We start with an antibody Fv that sits against its target, an antibiotic biosynthesis monooxygenase from an Anaerolineales bacterium, largely through its two CDR3 loops. None of these binders has been made or tested; structures and binding effects alike are predictions.

Here is the target: MKNKHGGNVSATTIKRIGTMTAQPDKGDELAAFAREIIMPALQMAEGCLSCELLRSQSDPNTIMIIEHWTSEAHHQASVKHIRPEDIQRVMGLLAGAPAGDYYHSLTLFQADHAE

And here is the starting design: VH: QVQLQESGPGLVKPSETLSLTCTVSGGSISIGSYSWGWIRQPPGKGLEWIGSISNSGNTNYNPSLKSRVTISVDTSKNQFSLKMNSMTAADTAVYYCARYGGSIRIDGYRMYVSYIDYWGQGTLVTVSS VL: QSALTQPPSVSGAPGQRVAISCTGSSADVGAGWFVHWYQQLPRTAPKLLIYGNDQRPSGVPDRFSGSQSGTSASLVITGLQPEDEADYFCQSLLFFVDIEVFGTGTKVTVL

Here is the predicted structure of the unmutated complex.
């Protein structure tokens, strides 16, 4: 059974979780950039299985992207789908260093009746 | 004015863990938006980034090393540290600690960039039986 | 591992101009966004030479200059001096994957 939305407990696929924090008063711009530039690039990228863009409720200047990849190498190659000008633009929005790590999924539940 | 100094063993046996500490003087590790990192240079070879830690505790690691690397900060001692497990002869190198600087201004806007403005002096770590 | 490509060596006589390129691979489109340069004199730690493509920190002579275009960057040394004989490394953040990457290094020889 193949499941594009489900994790598997085998370590053949990987999750990437990344965090970015905008400069004061640039949170809306960062969120829009992520929605309009980053998310479409990830959708085009080979090996991207799923992706979710999140915005922190306690700090609206902070976003998080939870990504599911066939491999770390596929995630690393995905930057080719973002133009250099757009990368420079996001650097002008950030307050500091972005952060991210890779995770193996240990368990995943998905409700059969989700709406 | 900021100075970085590595300390730790110069000799490590194969399969053991390297533990290095970087002491920061002339400035506080907890002030500003800096990140603090480790770089190594095998004899006669180039520079290899190991990883970094931000003031907020977020870490980024070189993918080829991350399974055996931990970087941590101790703000009360004004220090940050490297642990690298399972050392082999290929890990023999000069190890540098570094501060990753903050921003530049372009057209009146502040832009975060990631450059090293201060390097430690380096410490040679040899992995040998 | 990803690396920025530099020529292994360049040389020039005192007073001449040398240039060092730093180029990202096609797989690393963001590899040259903001490129930083370090000088490493023999048996010493590296030292910041240029940051943010073209900014010179205090104390770096103006004969050192940097530029960036596309996925490529250049360090230029004019009026080459014997003390400029060193290894030079570029460095950048591969943004989006949060990986710092160094260039392969260039030895400058003063003839």
């Amino acid at each position: 059974m193949k499941n594009k939305h489900g994790g598997n407990v085998s370590a053949t696929t990987i999750k990437r979780i990344g965090t970015m924090t905008a400069q004061p008063d640039k949170g809306d711009e960062l969120a829009a950039f992520a929605r309009e530039i980053i998310m479409p690039a990830l959708q085009m990228a080979e090996g991207c299985l799923s992706c979710e863009l999140l915005r922190s409720q306690s700090d609206p200047n902070t976003i998080m992207i939870i990504e599911h990849w066939t491999s770390e190498a596929h995630h690393q190659a995905s930057v080719k789908h973002i133009r250099p000008e757009d990368i420079q633009r996001v650097m002008g929005l950030l307050a500091g260093a972005p952060a991210g790590d890779y995770y193996h999924s240990l368990t995943l539940f998905q409700a059969d009746h989700a709406e | 004015q900021v100075q970085l100094q590595e300390s730790g063993p110069g000799l490590v046996k194969p399969s053991e863990t390297l533990s290095l500490t970087c002491t920061v003087s002339g400035g506080s590790i907890s002030i500003g938006s800096y990140s603090w990192g480790w770089i190594r240079q095998p004899p006669g070879k180039g520079l290899e980034w190991i990883g970094s830690i931000s003031n907020s505790g977020n870490t980024n690691y070189n993918p080829s090393l991350k399974s055996r690397v931990t970087i941590s900060v101790d703000t009360s001692k004004n220090q940050f540290s490297l642990k690298m497990n399972s050392m082999t002869a290929a890990d023999t190198a000069v190890y540098y600690c570094a501060r990753y600087g903050g921003s530049i201004r372009i057209d009146g806007y502040r832009m975060y960039v990631s450059y090293i403005d201060y390097w430690g002096q380096g410490t040679l770590v040899t992995v040998s039986s | 591992q990803s690396a920025l490509t530099q020529p292994p060596s360049v040389s020039g006589a005192p007073g001449q101009r040398v240039a060092i390129s730093c180029t990202g691979s096609s797989a690393d489109v963001g590899a040259g966004w903001f490129v930083h340069w370090y000088q490493q004199l023999p048996r010493t730690a590296p030292k910041l030479l240029i940051y943010g493509n073209d900014q010179r920190p205090s104390g770096v002579p103006d004969r050192f200059s940097g530029s960036q275009s596309g996925t490529s960057a250049s360090l230029v040394i004019t009026g080459l001096q014997p003390e400029d004989e060193a290894d030079y490394f570029c460095q950048s953040l591969l943004f989006f994957v949060d990986i710092e990457v160094f260039g392969t290094g260039t030895k400058v020889t003063v003839l």

Numbering is sequential along each chain, and residues without a VH or VL label are the target's. In CDR-L3, VL Phe95 and VL Phe96 lie on a hydrophobic surface that includes Ile38, Ile87 and Met91, while VL Val97 and VL Asp98 meet Arg16. CDR-H3 covers the area around Met91, CDR-L1 rests near Pro84 and Gln88, and CDR-H2 runs alongside Pro98 to Gly100.

## Step 1: VL 97

We begin with VL p.Val97Leu. The valine touches His75 and Gln76, and its backbone hydrogen-bonds to Arg16. The swap renders the binder more potent in predicted binding, so this becomes our working design. Leucine keeps Arg16 and Gln76 but trades His75 for Val79, while VL Phe96 loses Leu42. Reaching the nonpolar Val79 probably helps.

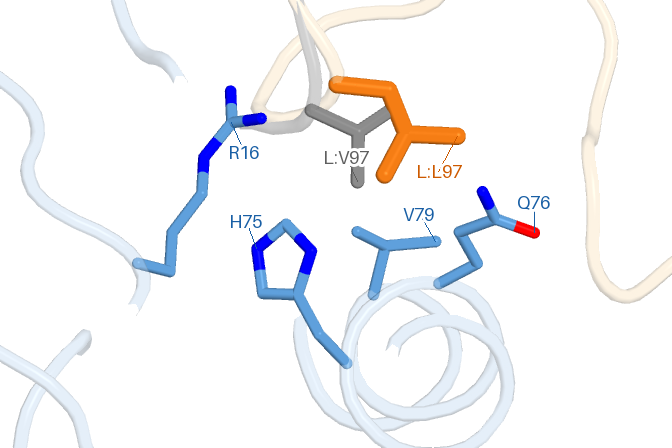
VL p.Val97Leu, with the old side chain gray, the new one orange, and target Arg16, His75, Gln76 and Val79 blue. The close-ups each come from a single predicted structure, whose polar contacts are dashed; the discussion ignores those that don't recur across predictions.

## Step 2: VH 110 and 111

Next come VH p.Arg110Tyr and VH p.Met111Arg. The arginine lies against Gln23 and hydrogen-bonds to it through its backbone; the methionine covers Gln88, Met91 and Gly92. Relative to the working design, the pair makes a poorer predicted binder. The tyrosine only grazes the target, and the new arginine misses Met91. Either loss could be responsible.

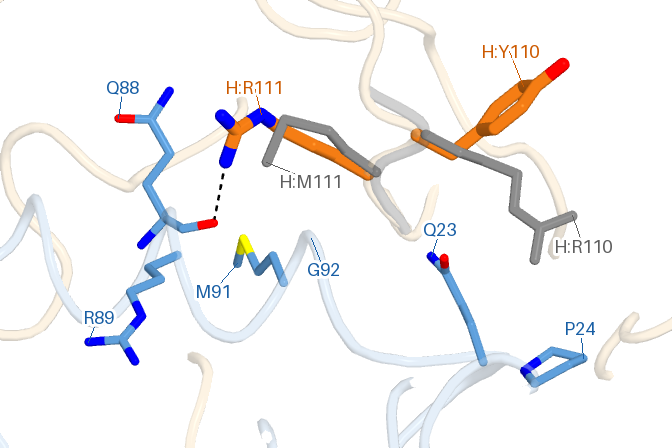
VH p.Arg110Tyr and VH p.Met111Arg near target Gln23, Gln88, Met91 and Gly92.

## Step 3: VL 96 and 98

Now take VL p.Phe96Arg with VL p.Asp98Ser. The phenylalanine sits among Ile38, Val79, Ile82 and Ile87. The aspartate forms a salt bridge with Arg16, touches Pro98 and Ala99, and hydrogen-bonds to the Gly100 backbone. With these swaps, the modelled complex seems far more loosely bound, and no reliable pose emerges. Putting a charge among hydrophobic residues is a plausible cause, though we can't separate the two changes.

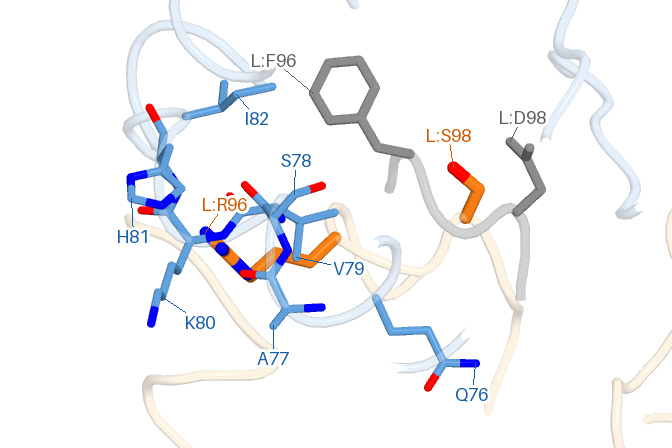
VL p.Phe96Arg and VL p.Asp98Ser laid onto the earlier design's pose, beside target Gln76 through Ile82.

## Step 4: VL 95 and 97

Here we have VL p.Phe95Tyr and VL p.Leu97Gln. The phenylalanine contacts Ile87, Val90, Met91, Leu94 and Pro98; the leucine meets Arg16, Gln76 and Val79. Together, the swaps are expected to lower affinity sharply. The pose is too uncertain to read, but both bring polar groups to largely nonpolar surroundings, where shedding water may be costly.

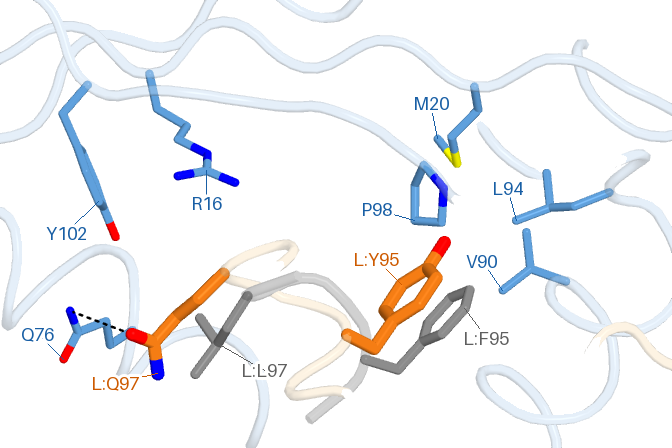
VL p.Phe95Tyr and VL p.Leu97Gln with target Arg16, Gln76, Val90, Leu94 and Pro98.

## Step 5: VH 60 and 112

This step combines VH p.Asn60Ile and VH p.Tyr112Val. The asparagine touches Ala99 and hydrogen-bonds to the backbone of Pro98 and Gly100. The tyrosine lies over Gly96 and Ala97, sharing a backbone hydrogen bond with Met91. The pair renders the binder much less potent in predicted binding, with no trustworthy placement. Losing the amide, the ring or both could explain it.

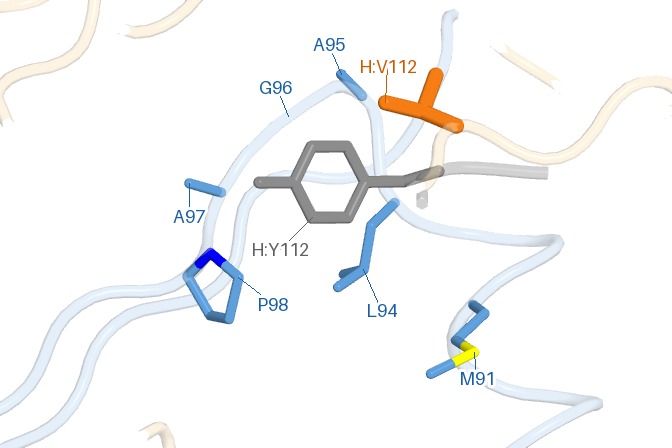
VH p.Tyr112Val laid onto the earlier design's pose, near target Met91 and Leu94 through Pro98.

## Step 6: VH 35

In CDR-H1, VH p.Ser35Gln replaces a serine that just brushes Ala97. Against the working design, this makes a roughly equivalent binder in the prediction, and it isn't kept. Glutamine does settle against Ala97, but that contact apparently adds little.

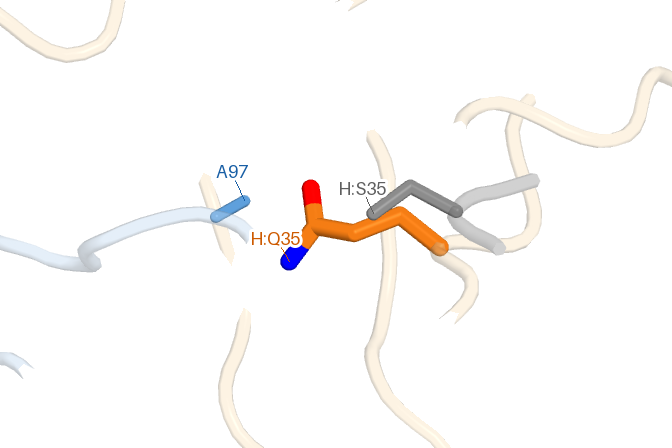
VH p.Ser35Gln beside target Ala97.

## Step 7: VH 60 and VL 95

Consider VH p.Asn60Trp with VL p.Phe95Asp. Again, the asparagine bonds to the Pro98 and Gly100 backbone, and the phenylalanine fills the patch around Met91 and Leu94. With both swaps, the computed complex seems much more loosely bound, and its geometry is unresolved. A carboxylate on that greasy patch is probably unfavorable, and tryptophan's bulk may contribute.

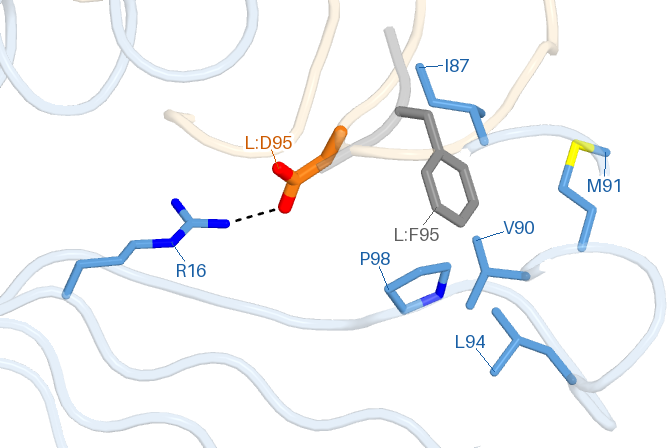
VL p.Phe95Asp among target Ile87, Val90, Met91, Leu94 and Pro98.

## Step 8: VL 97

What about VL p.Leu97Phe, replacing the leucine against Gln76 and Val79? This swap is expected to lower affinity greatly. We get no dependable pose, so we can only infer that a rigid ring is too large or awkwardly shaped here.

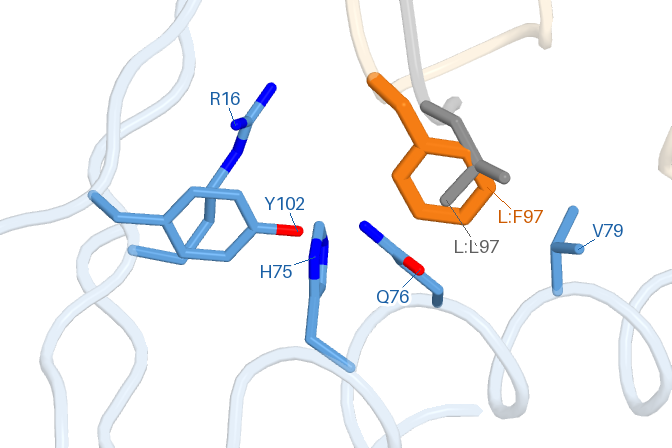
VL p.Leu97Phe with target Arg16, His75, Gln76, Val79 and Tyr102.

## Step 9: VH 60

Now VH p.Asn60Ala changes just the asparagine that runs along Pro98, Ala99 and Gly100. It renders the binder less potent in predicted binding. Alanine makes no lasting contact, which suggests that the amide's hydrogen bonds or its packing are useful in this design.

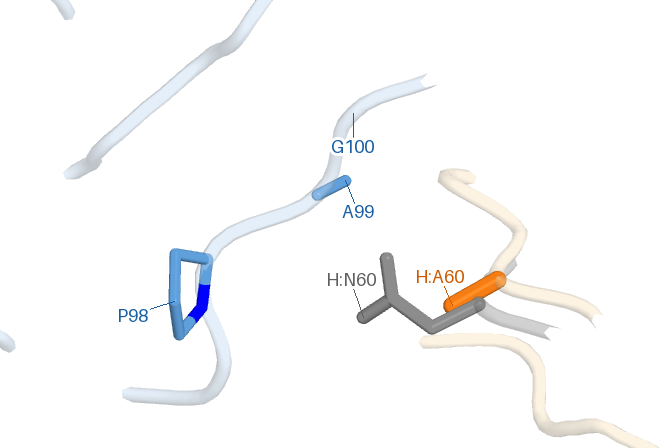
VH p.Asn60Ala beside target Pro98, Ala99 and Gly100.

## Step 10: VH 111 and VL 98

We turn to VH p.Met111Phe and VL p.Asp98Ile. The methionine covers Gln88, Met91 and Gly92; the aspartate pairs with Arg16 and contacts Pro98 through Gly100. Relative to the working design, these swaps make a far better predicted binder, and both carry forward.

Phenylalanine keeps the methionine's partners, and isoleucine stays on Pro98 and Ala99. The aspartate's polar bonds disappear, as do the hydrogen bonds from VH Asn60 and VL Leu97. Meanwhile, VH Tyr112 gains Pro98, VL Asp28 gains Val79, and VL Phe95 gains Met20. Better packing may outweigh the polar losses, but we can't credit either swap alone.

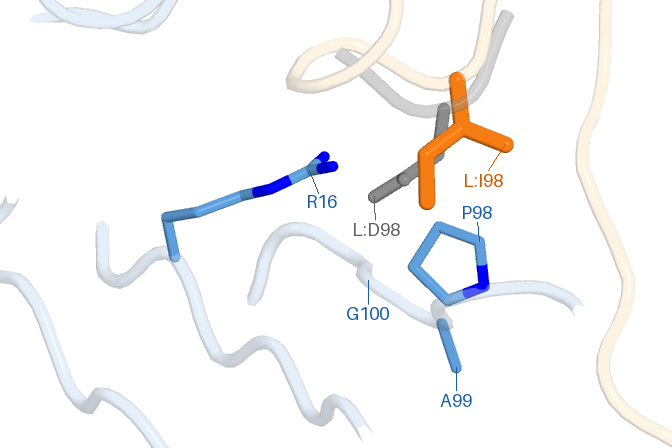
VL p.Asp98Ile with target Arg16, Pro98, Ala99 and Gly100.

## Step 11: VL 97

VL p.Leu97Ile exchanges the leucine on Gln76 and Val79 for its isomer. With this swap, the modelled complex seems more loosely bound. Isoleucine touches His75 and Gln76, just as valine does. Both branch close to the backbone, which may keep them from reaching Val79.

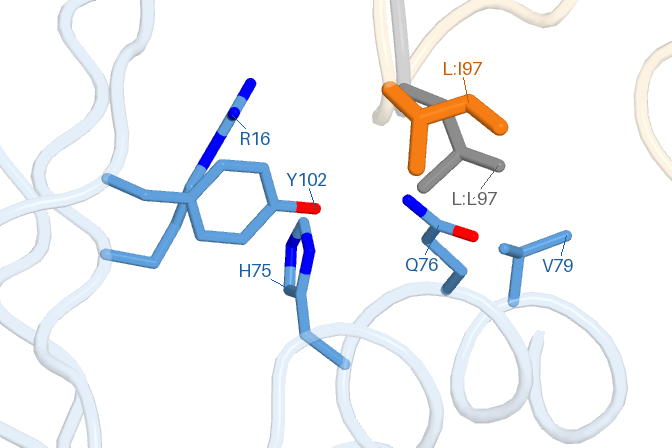
VL p.Leu97Ile near target His75, Gln76 and Val79.

## Step 12: VH 112

Next is VH p.Tyr112Leu. The tyrosine now spans Leu94, Gly96, Ala97 and Pro98, alongside its backbone bond to Met91. The swap is expected to reduce affinity by a wide margin. Leucine keeps that bond but otherwise touches only Ala95 and Gly96; VL Asp28 also loses Val79, and VL Phe95 loses Met20. A broad ring seems better suited to this target loop.

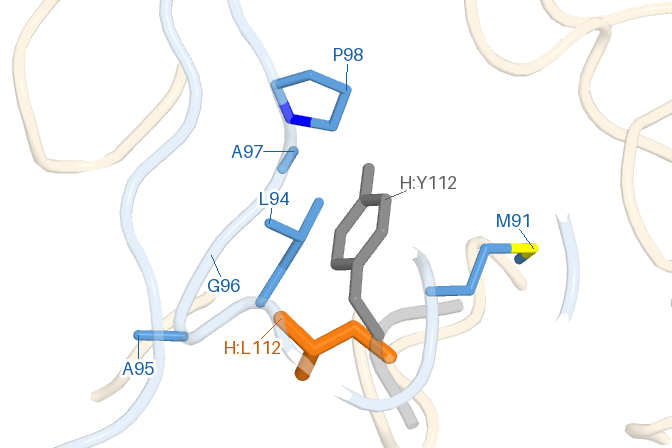
VH p.Tyr112Leu against target Met91 and Leu94 through Pro98.

## Step 13: VH 112

VH p.Tyr112Gln replaces that same tyrosine on the loop from Leu94 to Pro98. It renders the binder far less potent in predicted binding. The Met91 bond survives, but packing shrinks to Gly96, and VL Phe95 again loses Met20. Since polar and nonpolar replacements fare alike, the ring's size and shape probably matter.

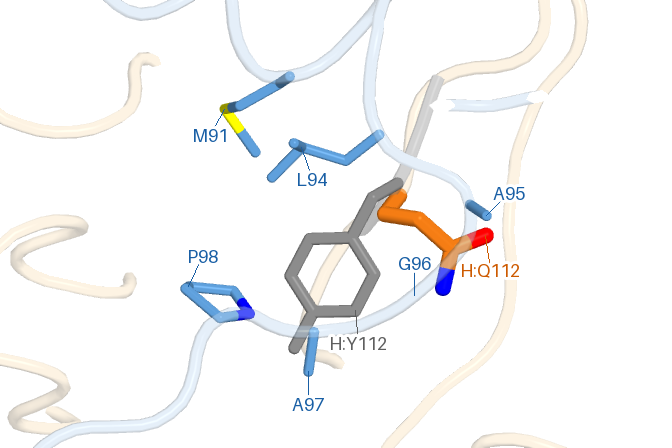
VH p.Tyr112Gln against target Met91 and Leu94 through Pro98.

## Step 14: VL 31 and 95

Now pair VL p.Ala31Phe with VL p.Phe95Leu. The alanine rests on Pro84; the outgoing phenylalanine contacts Met20, Ile87, Val90, Met91, Leu94 and Pro98. Compared with the working design, the pair makes a better predicted binder, and we keep both.

Leucine gives up Met20 and Val90, while VL Phe96 picks up Met20. The new VL Phe31 only skims Pro84 and Ile87, and VL Asp28 loses Val79. The smaller leucine may let CDR-L3 repack, but the contacts don't clearly explain the gain or say which swap supplies it.

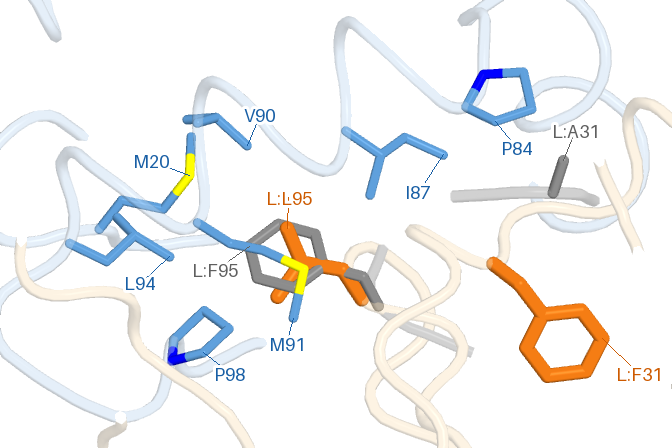
VL p.Ala31Phe and VL p.Phe95Leu with target Met20, Pro84, Ile87, Met91 and Leu94.

## What this target wants

That working design is our best overall, with predicted binding far better than at the start. It carries VH p.Met111Phe, VL p.Ala31Phe, VL p.Phe95Leu, VL p.Val97Leu and VL p.Asp98Ile, and its interface is modelled with confidence.

Here is its sequence: VH: QVQLQESGPGLVKPSETLSLTCTVSGGSISIGSYSWGWIRQPPGKGLEWIGSISNSGNTNYNPSLKSRVTISVDTSKNQFSLKMNSMTAADTAVYYCARYGGSIRIDGYRFYVSYIDYWGQGTLVTVSS VL: QSALTQPPSVSGAPGQRVAISCTGSSADVGFGWFVHWYQQLPRTAPKLLIYGNDQRPSGVPDRFSGSQSGTSASLVITGLQPEDEADYFCQSLLLFLIIEVFGTGTKVTVL

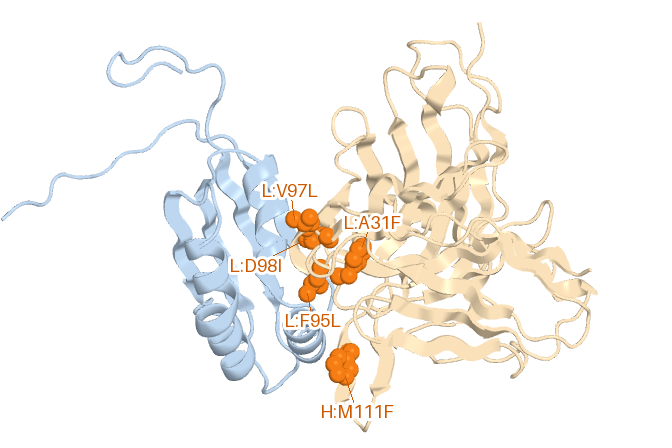
The whole final complex, with the target pale blue, the binder pale orange, and side chains that differ from the start as orange spheres.

So, the predictions favor a hydrophobic CDR-L3. VL Leu95 sits on Ile87, Met91, Leu94 and Pro98; VL Phe96 among Met20, Ile38, Ile82 and Ile87; VL Leu97 on Gln76 and Val79; and VL Ile98 on Pro98 and Ala99. In CDR-H3, they favor rings, with VH Phe111 on Met91 and Gly92, and VH Tyr112 across the neighboring target loop. The evidence is clearest for VL Leu97 and VH Tyr112, where single swaps isolate the effect. The other retained swaps are supported only as pairs.

The predictions argue against leucine or glutamine at VH 112, against valine, isoleucine or phenylalanine at VL 97, and against trimming VH Asn60, at least while it makes its hydrogen bonds. More tentatively, they discourage polar or charged side chains at VL 95 to 97, and the pairing of VH Tyr110 with VH Arg111. The Arg16 salt bridge appears dispensable. Above all, they favor side chains shaped to fit this target's nonpolar surface.